# Minibinder mutations at the acidic surface of a bacterial acyl carrier protein

The serine of the Asp-Ser-Leu motif is the signature residue of the target, a bacterial acyl carrier protein, and normally bears the phosphopantetheine arm that holds growing fatty acids.

Target sequence: MVQKLVKSAASGEMSRHTTESKDYVMSNIEDRVRKIVAEQLGVKEEEVKAEASFVDDLGADSLDTVELVMALEEEFETEIPDEEAEKITTVQLAIDYINNNLS

Starting binder, a helical design of 82 residues: PRERLRRLVRRLFRFFVRRYRRVARRNGSPDARSRRRLREILQKLDRIAEDEDEDEEELEREILDVLREFDDFIEELAKEAQ

Predicted starting complex, target first:
Amino acid sequence: MVQKLVKSAASGEMSRHTTESKDYVMSNIEDRVRKIVAEQLGVKEEEVKAEASFVDDLGADSLDTVELVMALEEEFETEIPDEEAEKITTVQLAIDYINNNLS
Amino acid sequence: PRERLRRLVRRLFRFFVRRYRRVARRNGSPDARSRRRLREILQKLDRIAEDEDEDEEELEREILDVLREFDDFIEELAKEAQ
């Protein structure tokens, strides 16, 4: 999938093929994460800033954070080990983890 | 050994939430009361994970008590679904 998108971009656009494909994927992930966070925590997407802490800024409790992580696992078809899930305390950290663990 | 216990407790935490969600979905939607009871059980589990002063036998006993409490809670919740 990603390789095919990169090749398609290369065919049509000469200068930014890989970058454009990566930017699209990162933008899509960022939007999807923000929507999931907003939905799971009952906040507006506008409140879901990258630096926002789930607990401190968005009002999540322990149950909310675990449900959030599970929703992310379902959306991105990945498993987040408990040790990594424990470290995912902000929106940006969730985005970073998913970006680093794309296949 | 304390790191292993913390990992176990966190795995139980996720197991509790997953099982709760599965049973609550069968009820149509979880009510605030059942969610509050789950939250209280999870708080006990969090305290066990943070308690570095207790010996392992005491922590094991506390985990078993939380497991029993969760089991009773899930059993009651499942009866409400049926």

All structures and outcomes here are computed predictions, untested by experiment. Mutations always refer to the binder, and each round modifies the current lead, initially the starting design.

## Round 1: R14→E + R21→E + L38→A + D46→S

Positions 14 and 21 lie in binder helix 1, and 38 and 46 in helix 2. The starting design has no reliable placement on the target, so their contacts are unknown. Predicted annotation for this set: affinity-reducing. The variant also lacks a reliable placement, leaving no contacts to explain the decline, and is dropped.

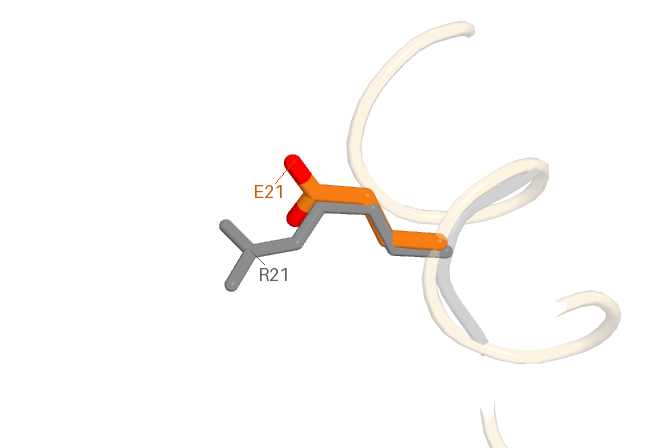
R21→E, with the old binder overlaid on the new pose and no target residue in range; close-ups show old side chains gray, new ones orange and target residues blue. Throughout, dashed lines are the polar contacts of just the one model drawn; the text counts only contacts that most of the models share.

## Round 2: R10→F + D46→E

These mutations alter helices 1 and 2 of the still unplaced starting design. As a result of the pair, predicted affinity increases, and the variant becomes the current lead.

A defined interface appears. F10 rests against target D82, A85 and E86, while E46 hydrogen-bonds to target S62, the motif serine. The ring plausibly covers the alanine and neighboring side-chain carbons, and glutamate reaches farther than aspartate, but neither mutation can be credited alone.

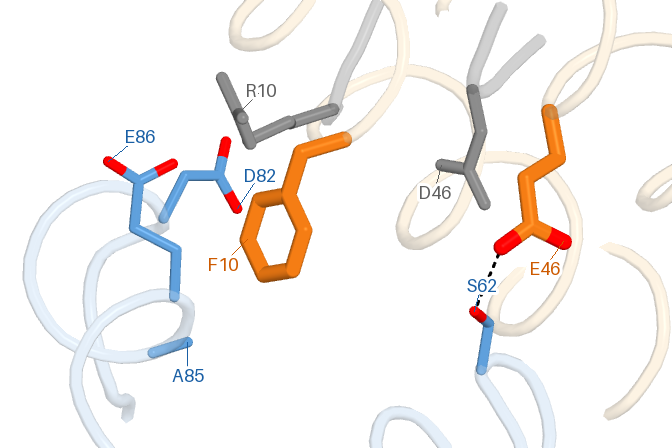
R10→F + D46→E with target S62, D82, A85 and E86.

## Round 3: R7→W + R35→F + L42→N + E46→M

R7 grazes target E86. In helix 2, R35 and L42 lie against target L63, R35 forms salt bridges with target D64 and E67, and E46 bonds to the serine. Benchmarked against the current lead, this variant ranks far lower for predicted binding.

No dependable pose remains. Removing charge pairs, a nonpolar contact and a hydrogen bond together offers several possible causes.

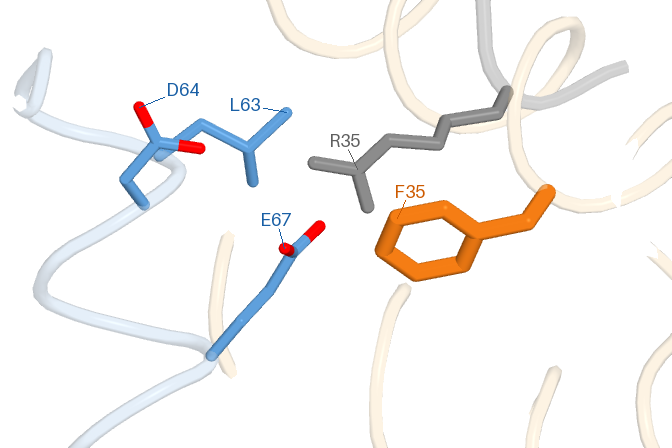
R35→F with target L63, D64 and E67.

## Round 4: R14→N + V17→T

R14 lies against target V66, D82 and A85, pairs with E73 and D82, and hydrogen-bonds to the I80 backbone. Binder V17 meets target L63, V66 and M70. Predicted annotation for the pair: strongly affinity-reducing.

The binder's placement becomes uncertain. Asparagine lacks arginine's reach and charge, and threonine brings a hydroxyl to a hydrophobic patch; either could be responsible.

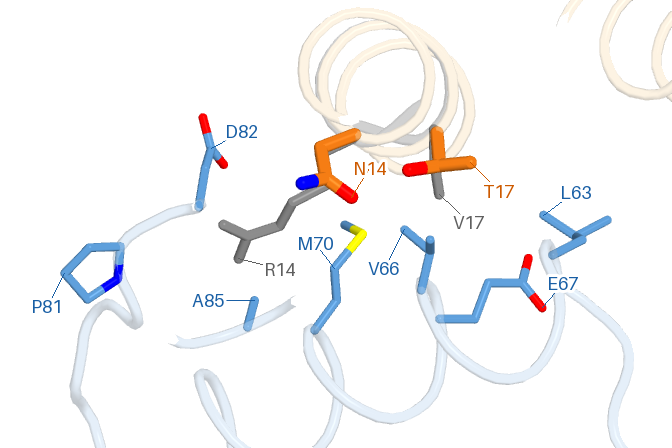
R14→N + V17→T overlaid on the earlier pose, with target L63, V66, E67, M70, P81, D82 and A85.

## Round 5: F10→S + E46→W

F10 covers target D82, A85 and E86, and E46 accepts a hydrogen bond from target S62. With these mutations, computed affinity decreases sharply.

The interface is no longer well defined. Serine probably offers too little surface and tryptophan cannot mimic a carboxylate, although their effects are not separated.

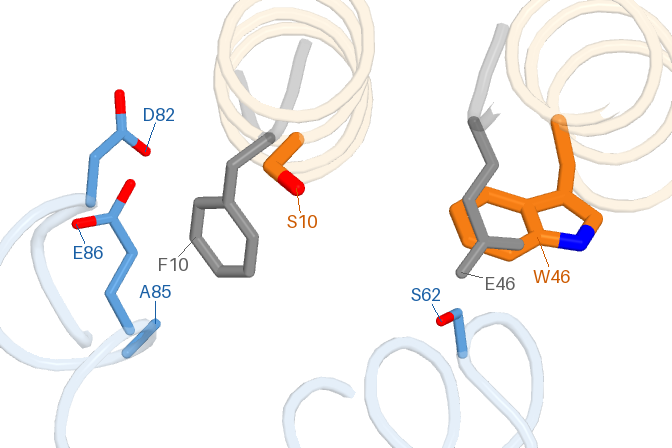
F10→S + E46→W with target S62, D82, A85 and E86.

## Round 6: F13→L + R14→N + R18→M + R25→M

Along helix 1, F13 touches target S62 and V66, R14 bridges target E73 and D82, R18 touches target M70, and R25 pairs with target E74. Against the current lead, the variant ranks far lower for modelled binding.

It has no trustworthy pose. Losing three positive charges opposite an acidic surface is a likely contributor, and the effect of F13→L itself is unknown.

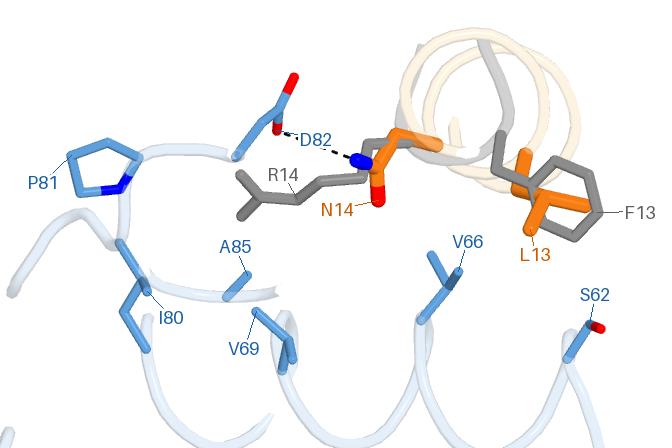
R14→N and F13→L with target S62, V66, V69, I80, P81, D82 and A85.

## Round 7: R25→H + E46→Y

Both original residues make polar contacts, R25 with target E74 and E46 with target S62. Predicted annotation: strongly affinity-reducing.

The binder fails to settle in one place. Histidine is shorter than arginine and mostly neutral, while tyrosine may be too bulky beside the serine.

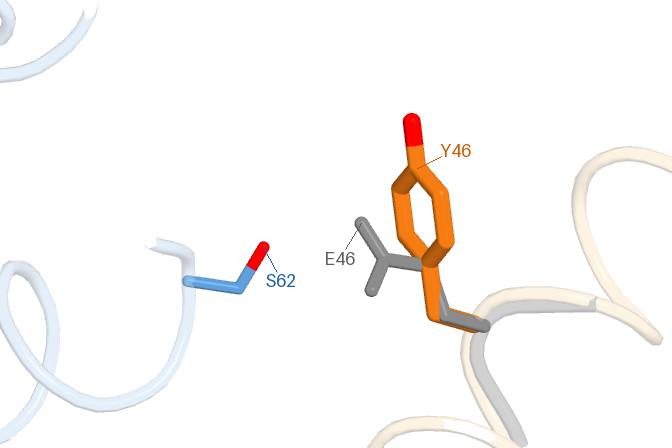
E46→Y overlaid on the earlier pose, with target S62.

## Round 8: L38→I + E46→K

In helix 2, L38 only brushes target L63, while E46 bonds to target S62. As a result of these mutations, expected affinity falls steeply.

No credible pose is found. Lysine cannot accept the serine's hydrogen bond, which suggests that positive charge is not useful everywhere on this acidic target. Isoleucine could also disturb helix packing.

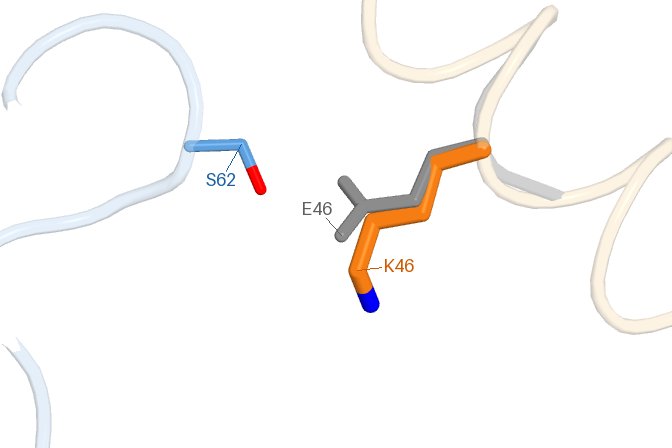
E46→K overlaid on the earlier pose, with target S62.

## Round 9: F10→V

This mutation changes only the ring lying across target D82, A85 and E86. Benchmarked against the current lead, the valine variant ranks far lower for predicted binding.

The defined pose disappears, and here position 10 alone is responsible. Hydrophobicity seems insufficient: small, β-branched valine probably cannot span the surface that phenylalanine covers.

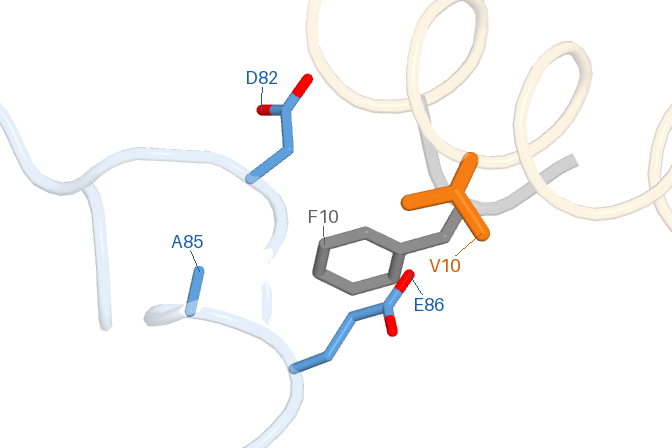
F10→V with target D82, A85 and E86.

## Round 10: F10→D + R14→K + R18→F + R25→E

F10 and R14 share the patch around target D82 and A85, R18 touches target M70, and R25 pairs with target E74. Predicted annotation for the set: strongly affinity-reducing.

The placement is again unreliable. Losing the ring may suffice, and the new carboxylates would face acidic target residues. Whether lysine can replace R14 remains unresolved.

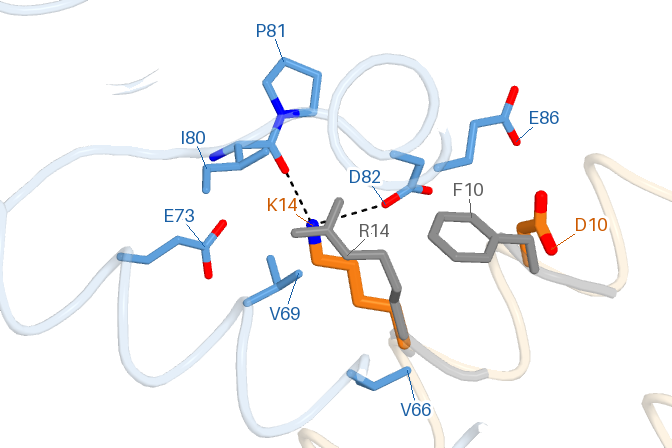
R14→K and F10→D with target V66, V69, E73, I80, P81, D82 and E86.

## Round 11: R18→E + L38→W

R18 rests on target M70, and L38 sits at the edge of target L63. With this pair, computed affinity decreases greatly.

No convincing arrangement survives. E18 may be repelled by nearby target E73 and D82, or W38 may crowd the interface.

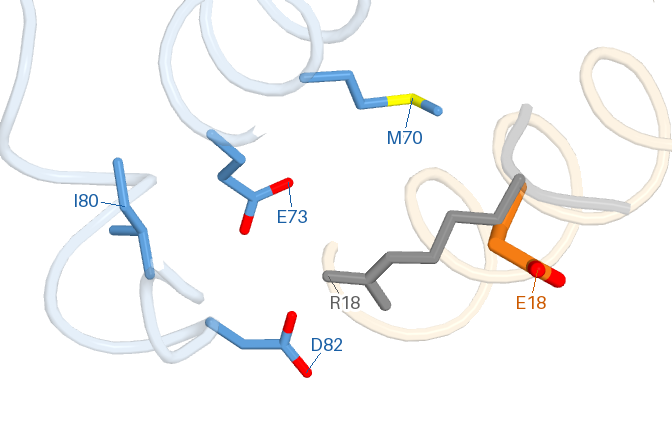
R18→E overlaid on the earlier pose, with target M70, E73, I80 and D82.

## Round 12: R14→E

R14 links target E73, D82 and the I80 backbone while lying against V66 and A85. Relative to the current lead, the charge-reversed variant ranks lower for predicted binding.

The pose shifts, leaving E14 near the like charge of target E86. Binder F10 loses target D82 and A85, and binder R11 loses D82. However, binder R18 now touches D82, and binder R21 takes over target E73 and the I80 backbone. This partial replacement may cushion the loss, and suggests that the site favors an arginine. The mutation is not kept.

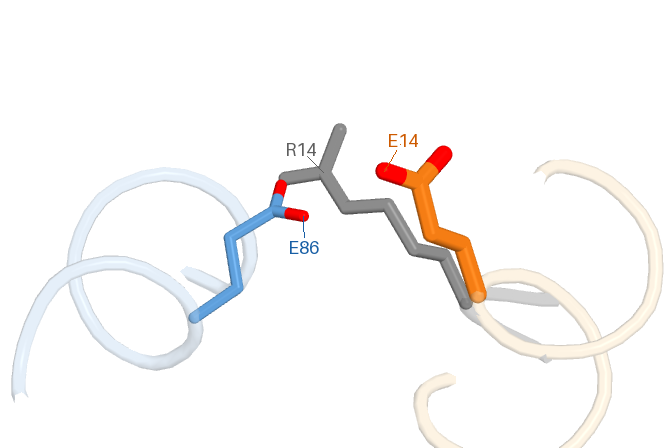
R14→E, with the old binder overlaid on the new pose, and target E86.

## Round 13: D55→T

D55 lies in a binder loop and makes no persistent target contact. Predicted annotation: essentially affinity-neutral.

T55 also stays off the interface, consistent with the negligible change. The current lead retains aspartate.

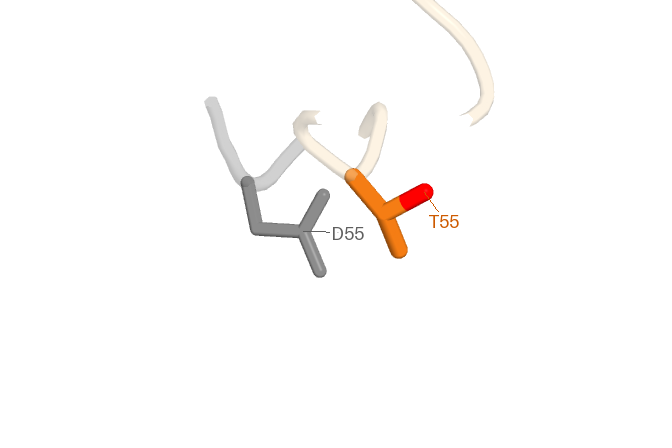
D55→T, with no target residue close enough to draw.

## Round 14: R7→H

R7, early in helix 1, makes only marginal contact with target E86. As a result of R7→H, predicted affinity increases, and the mutation is carried forward.

H7 hydrogen-bonds to that glutamate. The shorter, less flexible side chain may position a donor better than arginine does.

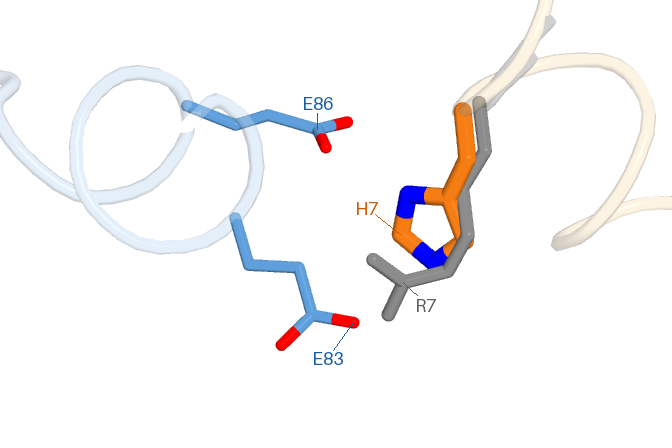
R7→H with target E83 and E86.

## Round 15: F13→I

The F13 ring lies against target S62 and V66. Benchmarked against the current lead, this variant ranks far higher for predicted binding and replaces it.

I13 retains only the serine contact. Elsewhere, binder R21 gains contact with target E67 and binder R39 with target D61, while the salt bridges from binder R25 to target E74 and binder R35 to target D64 disappear. The smaller side chain may let both helices seat better. Leucine here was tried only alongside the loss of three arginines, so it offers no direct comparison.

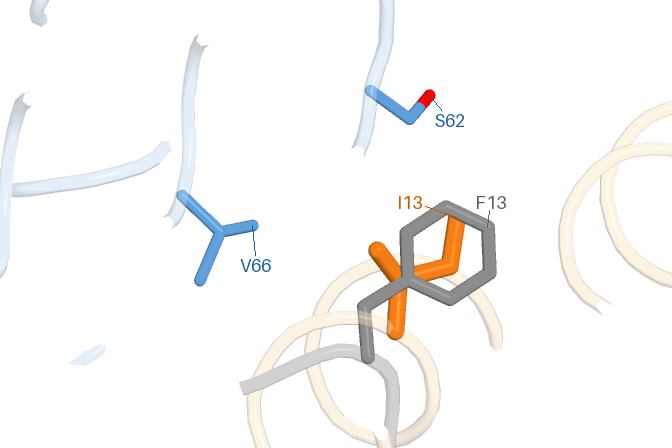
F13→I with target S62 and V66.

## Round 16: R18→K + E50→A + L67→Q + A78→I

R18 now both touches target M70 and pairs with target E73. Binder E50 in helix 2, and binder L67 and A78 in helix 3, have no lasting target contacts. Predicted annotation for the set: affinity-enhancing. All four mutations enter the current lead.

K18 keeps the methionine contact without the salt bridge, binder L42 gains contact with target S62, and the other three positions remain off the interface. These contacts do not clearly explain the gain or identify its source.

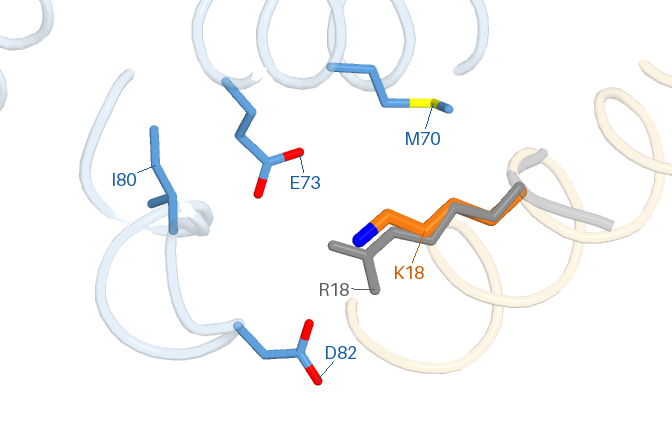
R18→K with target M70, E73, I80 and D82.

## Round 17: P30→D

P30 occupies a binder loop with no sustained target contact. After P30→D, expected affinity roughly holds.

D30 likewise makes none. Binder R21 loses its contact and salt bridge with target E67, apparently at little cost. The mutation is not adopted.

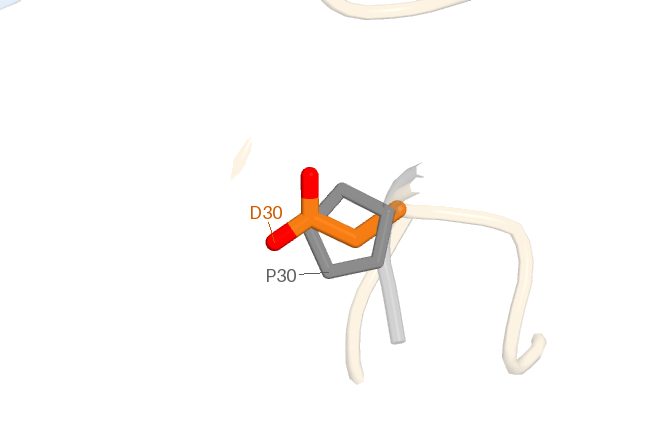
P30→D, with no target residue within drawing range.

## The resulting design and what the target favors

The best design is the round 16 variant, carrying R7→H + R10→F + F13→I + R18→K + D46→E + E50→A + L67→Q + A78→I. It has a confidently modelled interface and ranks far above the start for predicted binding.

Final sequence: PRERLRHLVFRLIRFFVKRYRRVARRNGSPDARSRRRLREILQKLERIAADEDEDEEELEREILDVQREFDDFIEELIKEAQ

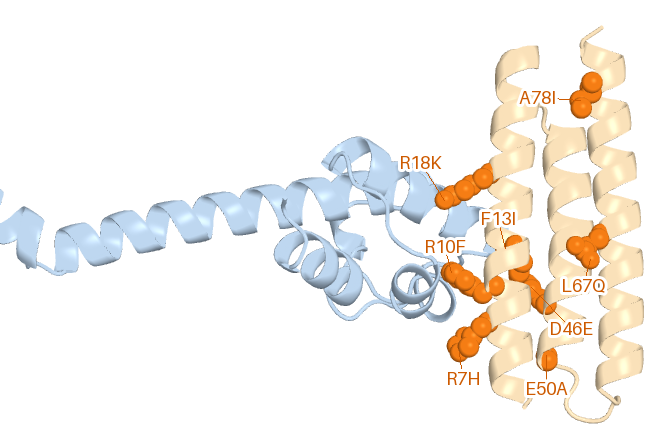
The final complex, with the target pale blue, the binder pale orange and side chains that differ from the start as orange spheres.

The predictions favor two helices that combine nonpolar contacts with well-placed positive charges. In helix 1, single mutations give the clearest evidence: a broad ring at position 10 over target D82, A85 and E86; arginine at 14, reaching target E73, D82 and the I80 backbone; histidine at 7 for target E86; and isoleucine rather than phenylalanine at 13, beside target S62.

Other preferences rest on contacts and combined mutations. Binder V17, L38 and L42 supply aliphatic surface around target L63, and binder K18 and R21 lie against target M70. Binder R21 and R35 pair with target E67, and binder R39 with target D61 and D64. Glutamate at 46 bonds to target S62, and every variant replacing it fares far worse, though always with other mutations present.

The predictions argue against shrinking position 10, placing an acid at 14, or stripping several positive charges from the binding face. The two loop mutations tried offer no predicted benefit.